A binder for this site on the KTSC domain-containing protein from Burkholderiales had to satisfy two kinds of surface at once: a helical stretch presenting alanine, leucine and phenylalanine between charged residues, and a more polar patch of strands and loops bearing arginine and histidine. The first offered nonpolar surface to bury, while the second presented groups that are costly to cover without hydrogen-bonding partners. All structures and effects described here came from computational prediction, and none was measured.

Target sequence: MAGPTHRMLHTARLRSAGYDEQEKRLEIAFHDGRMKTYRGVPAEVARRFFSSPNPASFWEDRIAEEYPVDEGRAPAAQDAASKLEDLFRKP

Starting minibinder, 66 residues: SPEAEAFIRSVYKEFHKEMTKEYMDFYRELFGNKMTPKEEAEVRKDANRIINAAISAHVKKWRARQ

Structure prediction before any mutation:
């Protein structure tokens, strides 16, 4: 099951975000490769987030501590350290 | 030895190339395969920063173990 399609956010901390209206899930990707998926986010809140002149501030103020969150990472670069350790640990 | 160091540098270079490709493929899919060249450039800067930081940290660890 694919998550929502993202669009770029032009802000210092947030890279992109996507909203799944049917599941009420707001997925936010960060410049450091972390991913956070907020559950139970009403469509109005998501719309305000995307239309905010400062989405990072809106996220901090209205979302980050207001909704349950599932944390994850973009698979490639966030596993880089462990993959390097694996690469140099063998033979 | 200089030969071992050259080999190790080539391992890091290939790793960087492969990880960057993987990172960019993930983001292209995330954006519905509709990234503009400007957006691709922005995401690639993130990838380079993240991957270079991981390599730098690993180089320090590896040298301390030798």
């Amino acid at each position: 099951m694919a998550g929502p399609t993202h669009r770029m956010l032009h802000t210092a901390r947030l890279r992109s975000a996507g909203y799944d209206e049917q599941e009420k899930r707001l997925e936010i990707a960060f410049h450091d490769g972390r991913m956070k998926t907020y559950r139970g986010v009403p469509a109005e809140v998501a719309r305000r987030f995307f239309s905010s002149p400062n989405p990072a501030s809106f996220w901090e103020d209205r979302i980050a501590e207001e909704y349950p969150v599932d944390e994850g990472r973009a698979p490639a670069a966030q596993d880089a350290a462990s993959k390097l350790e694996d690469l140099f640990r063998k033979p | 030895s200089p030969e071992a160091e050259a080999f190790i540098r080539s391992v890091y270079k290939e790793f960087h190339k492969e990880m960057t490709k993987e990172y960019m493929d993930f983001y292209r899919e995330l954006f519905g395969n509709k990234m503009t060249p400007k957006e691709e450039a922005e995401v690639r800067k993130d990838a380079n920063r993240i991957i270079n930081a991981a390599i730098s940290a690993h180089v320090k660890k590896w040298r301390a173990r030798q």

In the starting model, the binder's two helices lay against the target's helical stretch, surrounding its Leu84 and Phe88. At the polar patch, binder Asp46 formed a salt bridge with target Arg15, and binder Leu30 shared a backbone hydrogen bond with target His6. Each trial mutated the baseline, meaning the best binder design up to that point, and was compared with it.

Trial 1 combined F7K and F31A, and predicted binding was reduced. Binder Phe31 had rested against target His6, Arg7, Met8 and Ser16, whereas alanine only grazed Thr5 and His6. Position 7 made no consistent contact in either form, so the lost aromatic packing was the likelier cause, although the mutations were not separated.

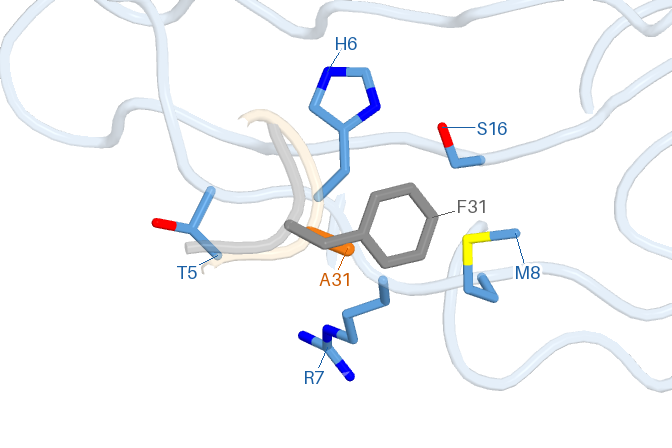
F31A near target Thr5, His6, Arg7, Met8 and Ser16, with the old side chain in gray, the new one in orange and target residues in blue. Each close-up shows one of several predicted models, with close polar atoms joined by dashes; some don't hold up in repeat predictions, and the text doesn't count them.

In trial 2, F26Y with F31G was predicted to impair binding severely. Binder Tyr26 kept the phenylalanine's contacts with target Ala74 and Pro75, but Gly31 gave up most of its position's packing, and binder Leu30 lost target Met35. Glycine may also have loosened the end of the first helix, though a cost from the added hydroxyl could not be excluded.

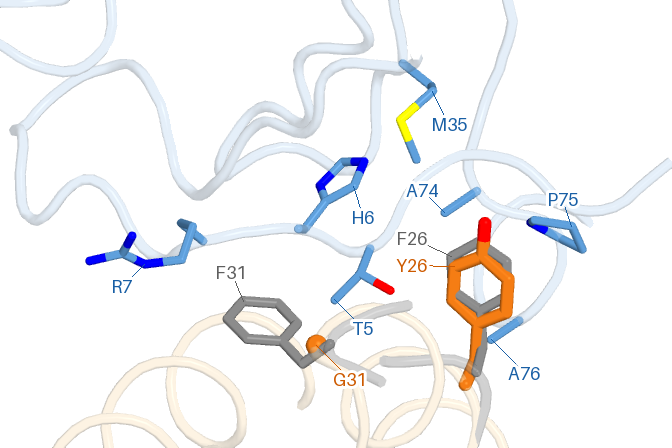
F26Y and F31G with target Thr5, His6, Met35, Ala74 and Pro75.

Trial 3 introduced I8V, F31A, A54E and H58Y, leaving predicted binding essentially unchanged. Binder Val8 still met target Phe88, and Ala31 again shed packing. However, binder Glu54 formed a salt bridge with target Arg73, and binder Tyr58 hydrogen-bonded to target Glu85 in place of the histidine's bond to the target Leu84 backbone. Gains and losses may have cancelled.

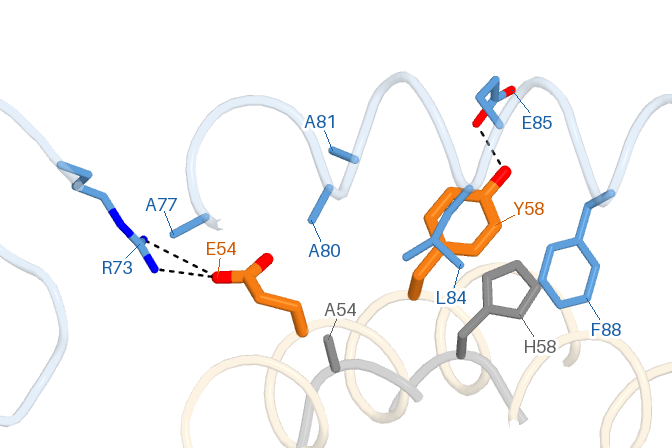
H58Y and A54E with target Arg73, Ala80, Leu84, Glu85 and Phe88.

For Y12N, M19S, Y23Q and I51F in trial 4, the predicted effect was strongly negative. The original residues had lined the target helix from Ala76 to Phe88, and the variant could not be placed reliably. Exchanging three large side chains for smaller polar ones plausibly eroded the binder's hydrophobic face, while its Phe51 may have crowded target Ala77.

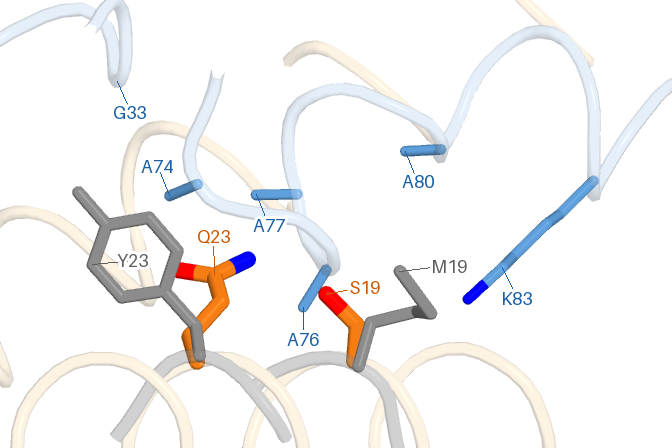
Y23Q and M19S, overlaid on the earlier design's pose, near target Ala76, Ala77, Ala80 and Lys83.

Trial 5 paired F15S with I55V, and predicted binding stayed about the same. Binder Phe15 had covered target Ala80, Lys83 and Leu84; serine only brushed Leu84 and Leu87. Binder Val55 engaged target Leu84 more fully than isoleucine had, perhaps compensating. The starting design remained the baseline.

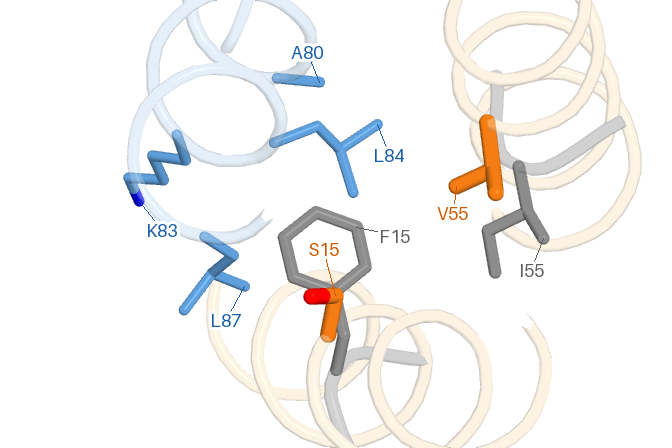
F15S and I55V with target Ala80, Lys83, Leu84 and Leu87.

In trial 6, A54E with I55F improved predicted binding. Binder Ile55 had scarcely reached target Leu84, whereas phenylalanine lay against both Leu84 and Phe88. Binder Glu54 made only glancing contacts and no salt bridge, which suggested, without proving, that the larger nonpolar ring mattered more. Contacts along the binder's first helix also shifted, with Phe7, Glu14 and Glu18 engaging as Ile8 and Tyr12 withdrew. Both mutations entered the baseline.

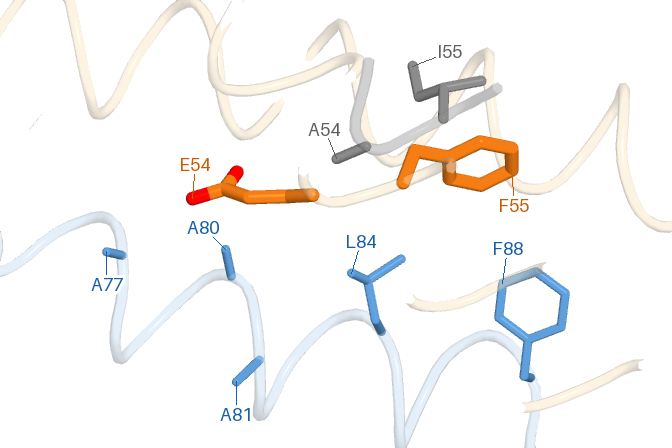
A54E and I55F with target Ala77, Ala80, Leu84 and Phe88.

Trial 7 tested E39D and H58Y, with a neutral predicted effect. The shorter acid still touched target Met8, and tyrosine covered the same target residues as histidine: Leu84, Glu85 and Phe88. The preserved contacts were consistent with the outcome, and neither mutation was kept.

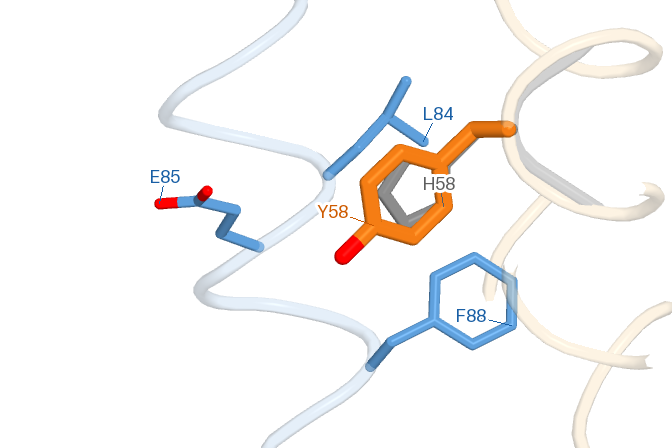
H58Y with target Leu84, Glu85 and Phe88.

Y23F, F26V, E42Q and V43Y, made together in trial 8, greatly reduced predicted binding. In the baseline, binder Tyr23 touched target Ala76, binder Phe26 sat among target Met35, Ala74 and Pro75, and binder Glu42 and Val43 met target Arg15 through a salt bridge and packing, respectively. No dependable arrangement emerged for the variant. A lost ring, a lost charge or crowding near the arginine could each have contributed.

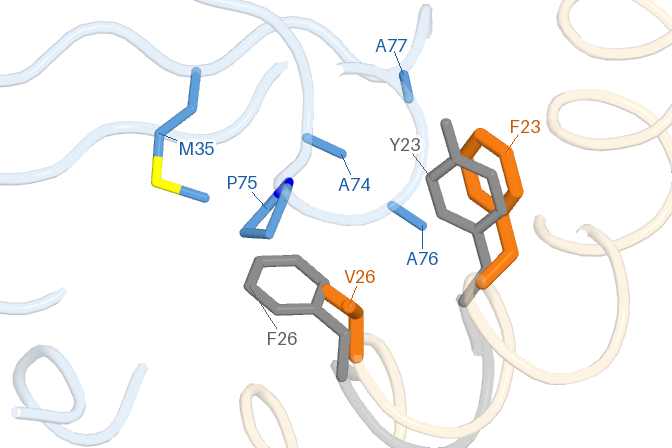
F26V and Y23F with target Met35, Ala74, Pro75, Ala76 and Ala77.

Trial 9 brought together F7K, E18L, F31A and H58Y; predicted binding was effectively unchanged. Binder Lys7 stayed against target Phe88 and added a hydrogen bond to the target Lys90 backbone, while binder Tyr58 preserved the histidine's packing. Against this, E18L removed a salt bridge with target Lys83, and F31A left only slight contact at its position. These changes may have offset one another, and the baseline stood.

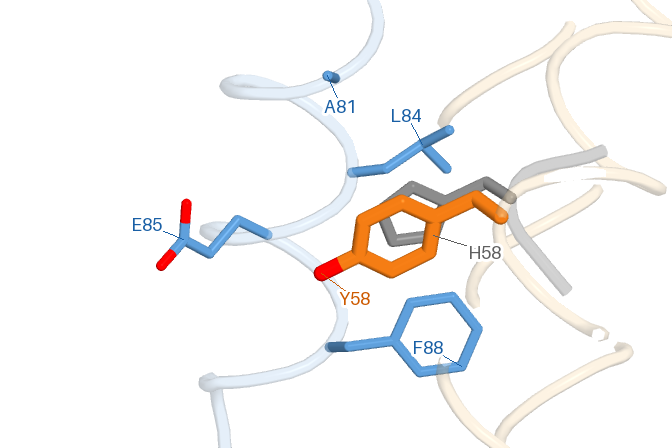
H58Y with target Ala81, Leu84, Glu85 and Phe88.

Trial 10 combined F7K, F31A, V43T and H58Y, and the predicted effect was positive. Threonine, similar in size to valine, turned a packing contact with target Arg15 into a hydrogen bond. Binder Lys7 lay along target Phe88 and hydrogen-bonded to the backbone of target Leu87 and Lys90, a natural role for an amine near the end of a helix. Binder Ala31 and Tyr58 behaved as in trial 9.

This variant differed from that one only in having Thr43 and retaining Glu18, so either or both could explain its advantage. All four mutations were carried forward, including the pair that had been unfavorable in the starting design, where Lys7 had found no partner.

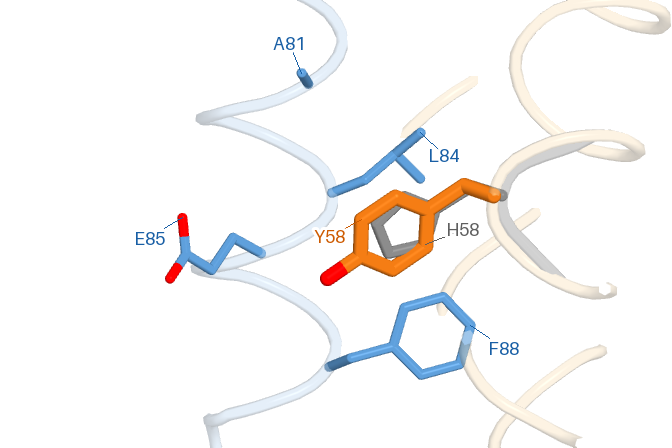
H58Y beside target Ala81, Leu84, Glu85 and Phe88.

In trial 11, F26W, E39L, E42L and Y58I were predicted to impair binding greatly. The variant's placement was too uncertain to assign contacts. Leucine could not reproduce the hydrogen bond from binder Glu42 to target His10, tryptophan may have been too bulky beside target Met35 and Pro75, and isoleucine removed a ring that had covered target Leu84 and Phe88. No single cause could be isolated.

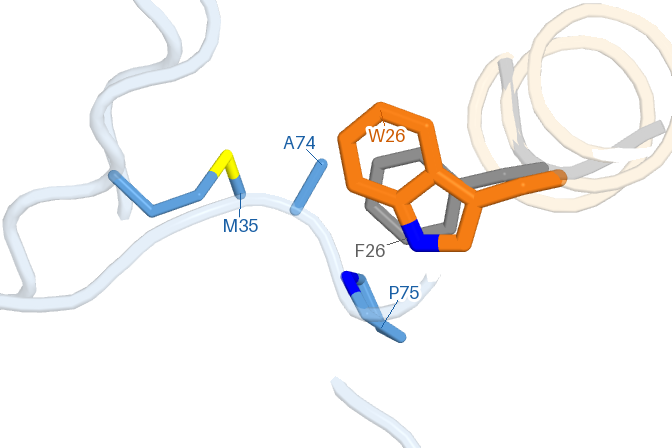
F26W, overlaid on the earlier design's pose, near target Met35, Ala74 and Pro75.

With M19L, E22R, V59Y and W62I in trial 12, predicted binding was sharply reduced. Binder Met19 had spanned target Ala76, Ala80 and Lys83, but leucine hardly reached Ala76. Binder Arg22 gained a salt bridge with target Asp79 while placing a positive charge beside target Lys83, the glutamate's former partner. Binder positions 59 and 62 both lost target Phe88, so the new ion pair apparently could not repay the combined losses.

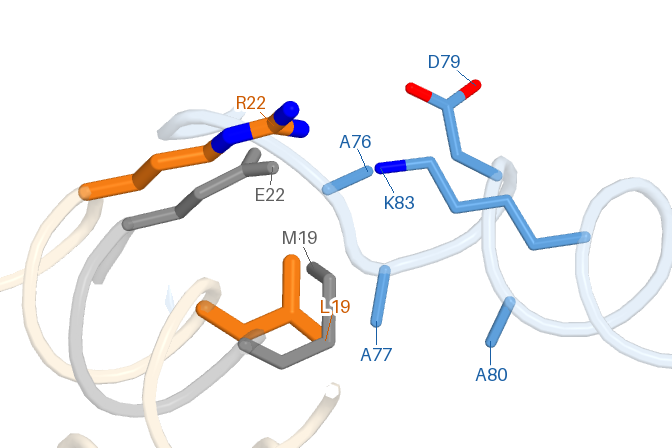
E22R and M19L with target Ala76, Asp79, Ala80 and Lys83.

Trial 13 made P2A and K38Q, which had no appreciable effect on predicted binding. Neither binder position contacted the target consistently before or after mutation, the probable reason for their tolerance. The baseline was retained.

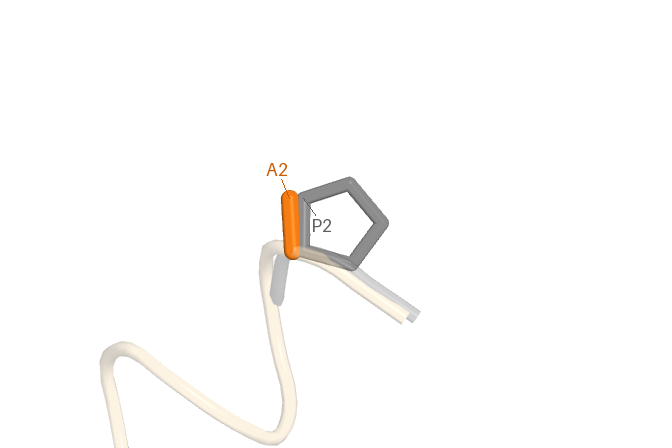
P2A, with no target residue near enough to be drawn.

The predicted effect of I8W and E39V in trial 14 was negative. Binder Val39 kept target Met8 but lost His10, and binder Glu42 lost its hydrogen bond to that histidine. Binder Trp8 still met target Phe88, yet binder Phe55 no longer did. The indole may have displaced a useful neighbor, although the losses at target His10 were an equally plausible cause.

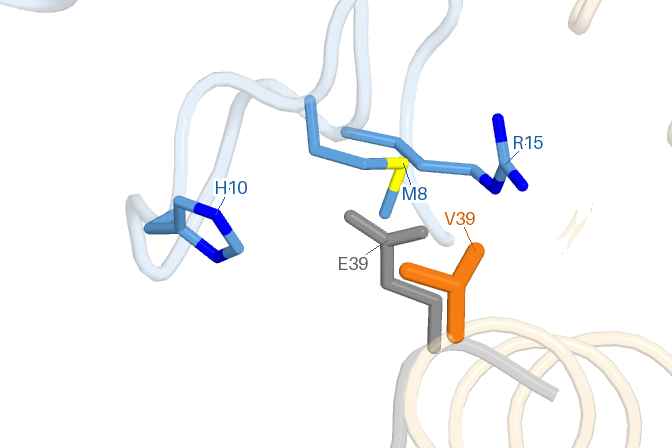
E39V with target Met8, His10 and Arg15.

Trial 15 introduced A4V and A53R, and predicted binding was about level with the baseline. Binder position 4 stayed out of the interface, while binder Arg53 gained a hydrogen bond to the backbone of target Asp32. That bond may only have repaid the cost of ordering and desolvating a flexible side chain. Neither mutation was adopted.

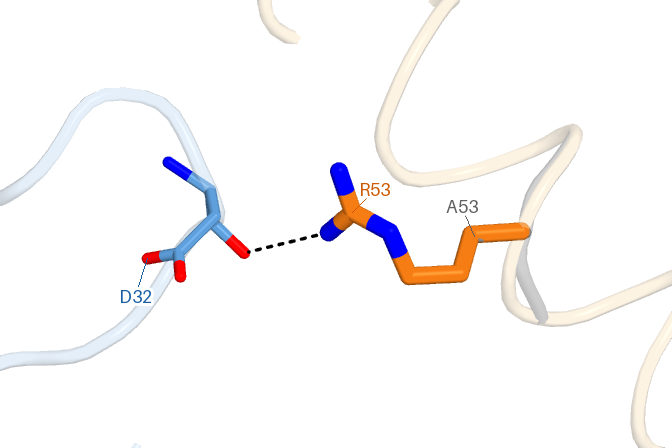
A53R with target Asp32.

In trial 16, E14V and E18Q left predicted binding practically unaltered. Valine preserved the contact with target Leu87, whereas glutamine gave up the salt bridge with target Lys83 and only skimmed it. That ion pair therefore seemed dispensable here, indirectly pointing to binder Thr43 as the more important difference in trial 10. The baseline did not change.

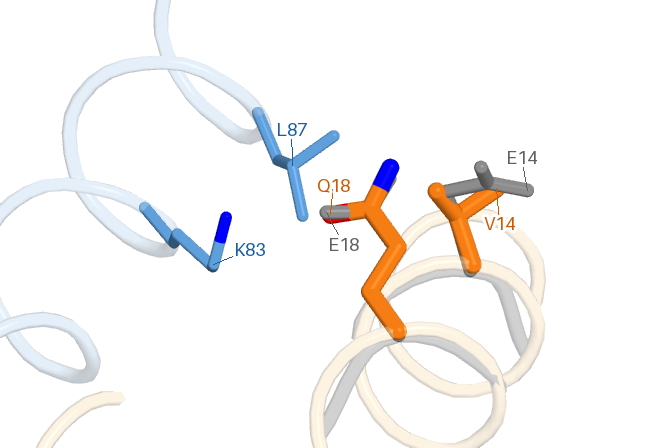
E18Q and E14V with target Lys83 and Leu87.

Trial 17, comprising V11F, E18Y, M35Y and W62I, was predicted to impair binding. Binder Phe11 and Ile62 both retained contact with target Phe88, and binder Tyr35 gained packing with target Met8 and a hydrogen bond to target Arg15. However, target Lys83 lost its salt bridges to binder positions 18 and 22, along with its contact with binder Met19. This broader loss around the lysine may have outweighed the additions.

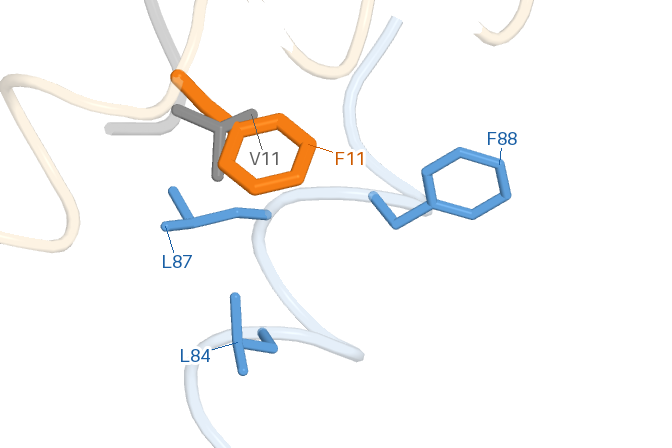
V11F with target Leu84, Leu87 and Phe88.

Trial 18 paired Y27E with F55Y, and predicted binding was strongly reduced. Binder Glu27 replaced aromatic packing against target Arg15 with a salt bridge, and binder Tyr55 kept target Leu84 but lost Phe88, perhaps because its hydroxyl suited that nonpolar surface poorly. Polar links to target His10, Lys83 and the Leu87 backbone also disappeared, suggesting a wider disturbance that could not be assigned to either mutation alone.

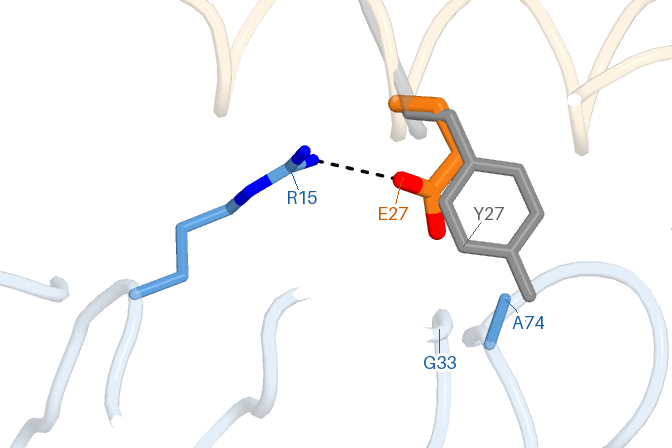
Y27E, with the old binder overlaid on the new pose, near target Arg15, Gly33 and Ala74.

The best design overall was that of trial 10. It carried F7K, F31A, V43T, A54E, I55F and H58Y, its interface was modelled with confidence, and its predicted binding was greatly improved over the start.

Final sequence: SPEAEAKIRSVYKEFHKEMTKEYMDFYRELAGNKMTPKEEAETRKDANRIINAEFSAYVKKWRARQ

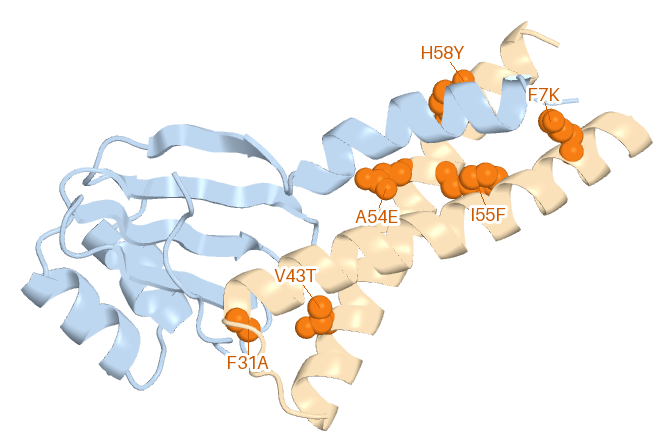
The whole final complex, with the target in pale blue, the binder in pale orange and side chains that differ from the start as orange spheres.

Taken together, the predictions favored broad hydrophobic coverage of target Leu84, Leu87 and Phe88. Binder Phe55 and a ring at position 58, either histidine or tyrosine, supplied this alongside Ile8, Val11, Phe15, Val59 and Trp62. Further along the binder, the favored designs kept Met19 and the aromatic Tyr23, Phe26 and Tyr27. They gave target Arg15 polar partners in binder Thr43 and Asp46, and placed binder Glu22 at target Lys83, binder Glu42 at target His10 and binder Lys7 at the backbone ending the target helix. Binder Phe31 was dispensable in some backgrounds, and positions 2, 4, 14, 18, 38 and 53 tolerated change.

Because mutations always came in groups, these preferences remained inferences. The predictions disfavored combinations that put small polar residues at binder positions 12, 19 and 23, replaced its Phe26 or Glu42, reversed the charge facing target Lys83, or thinned the packing around target Phe88. A new salt bridge or hydrogen bond was not enough by itself: the favored design added polar contacts while keeping the target's nonpolar helical face covered.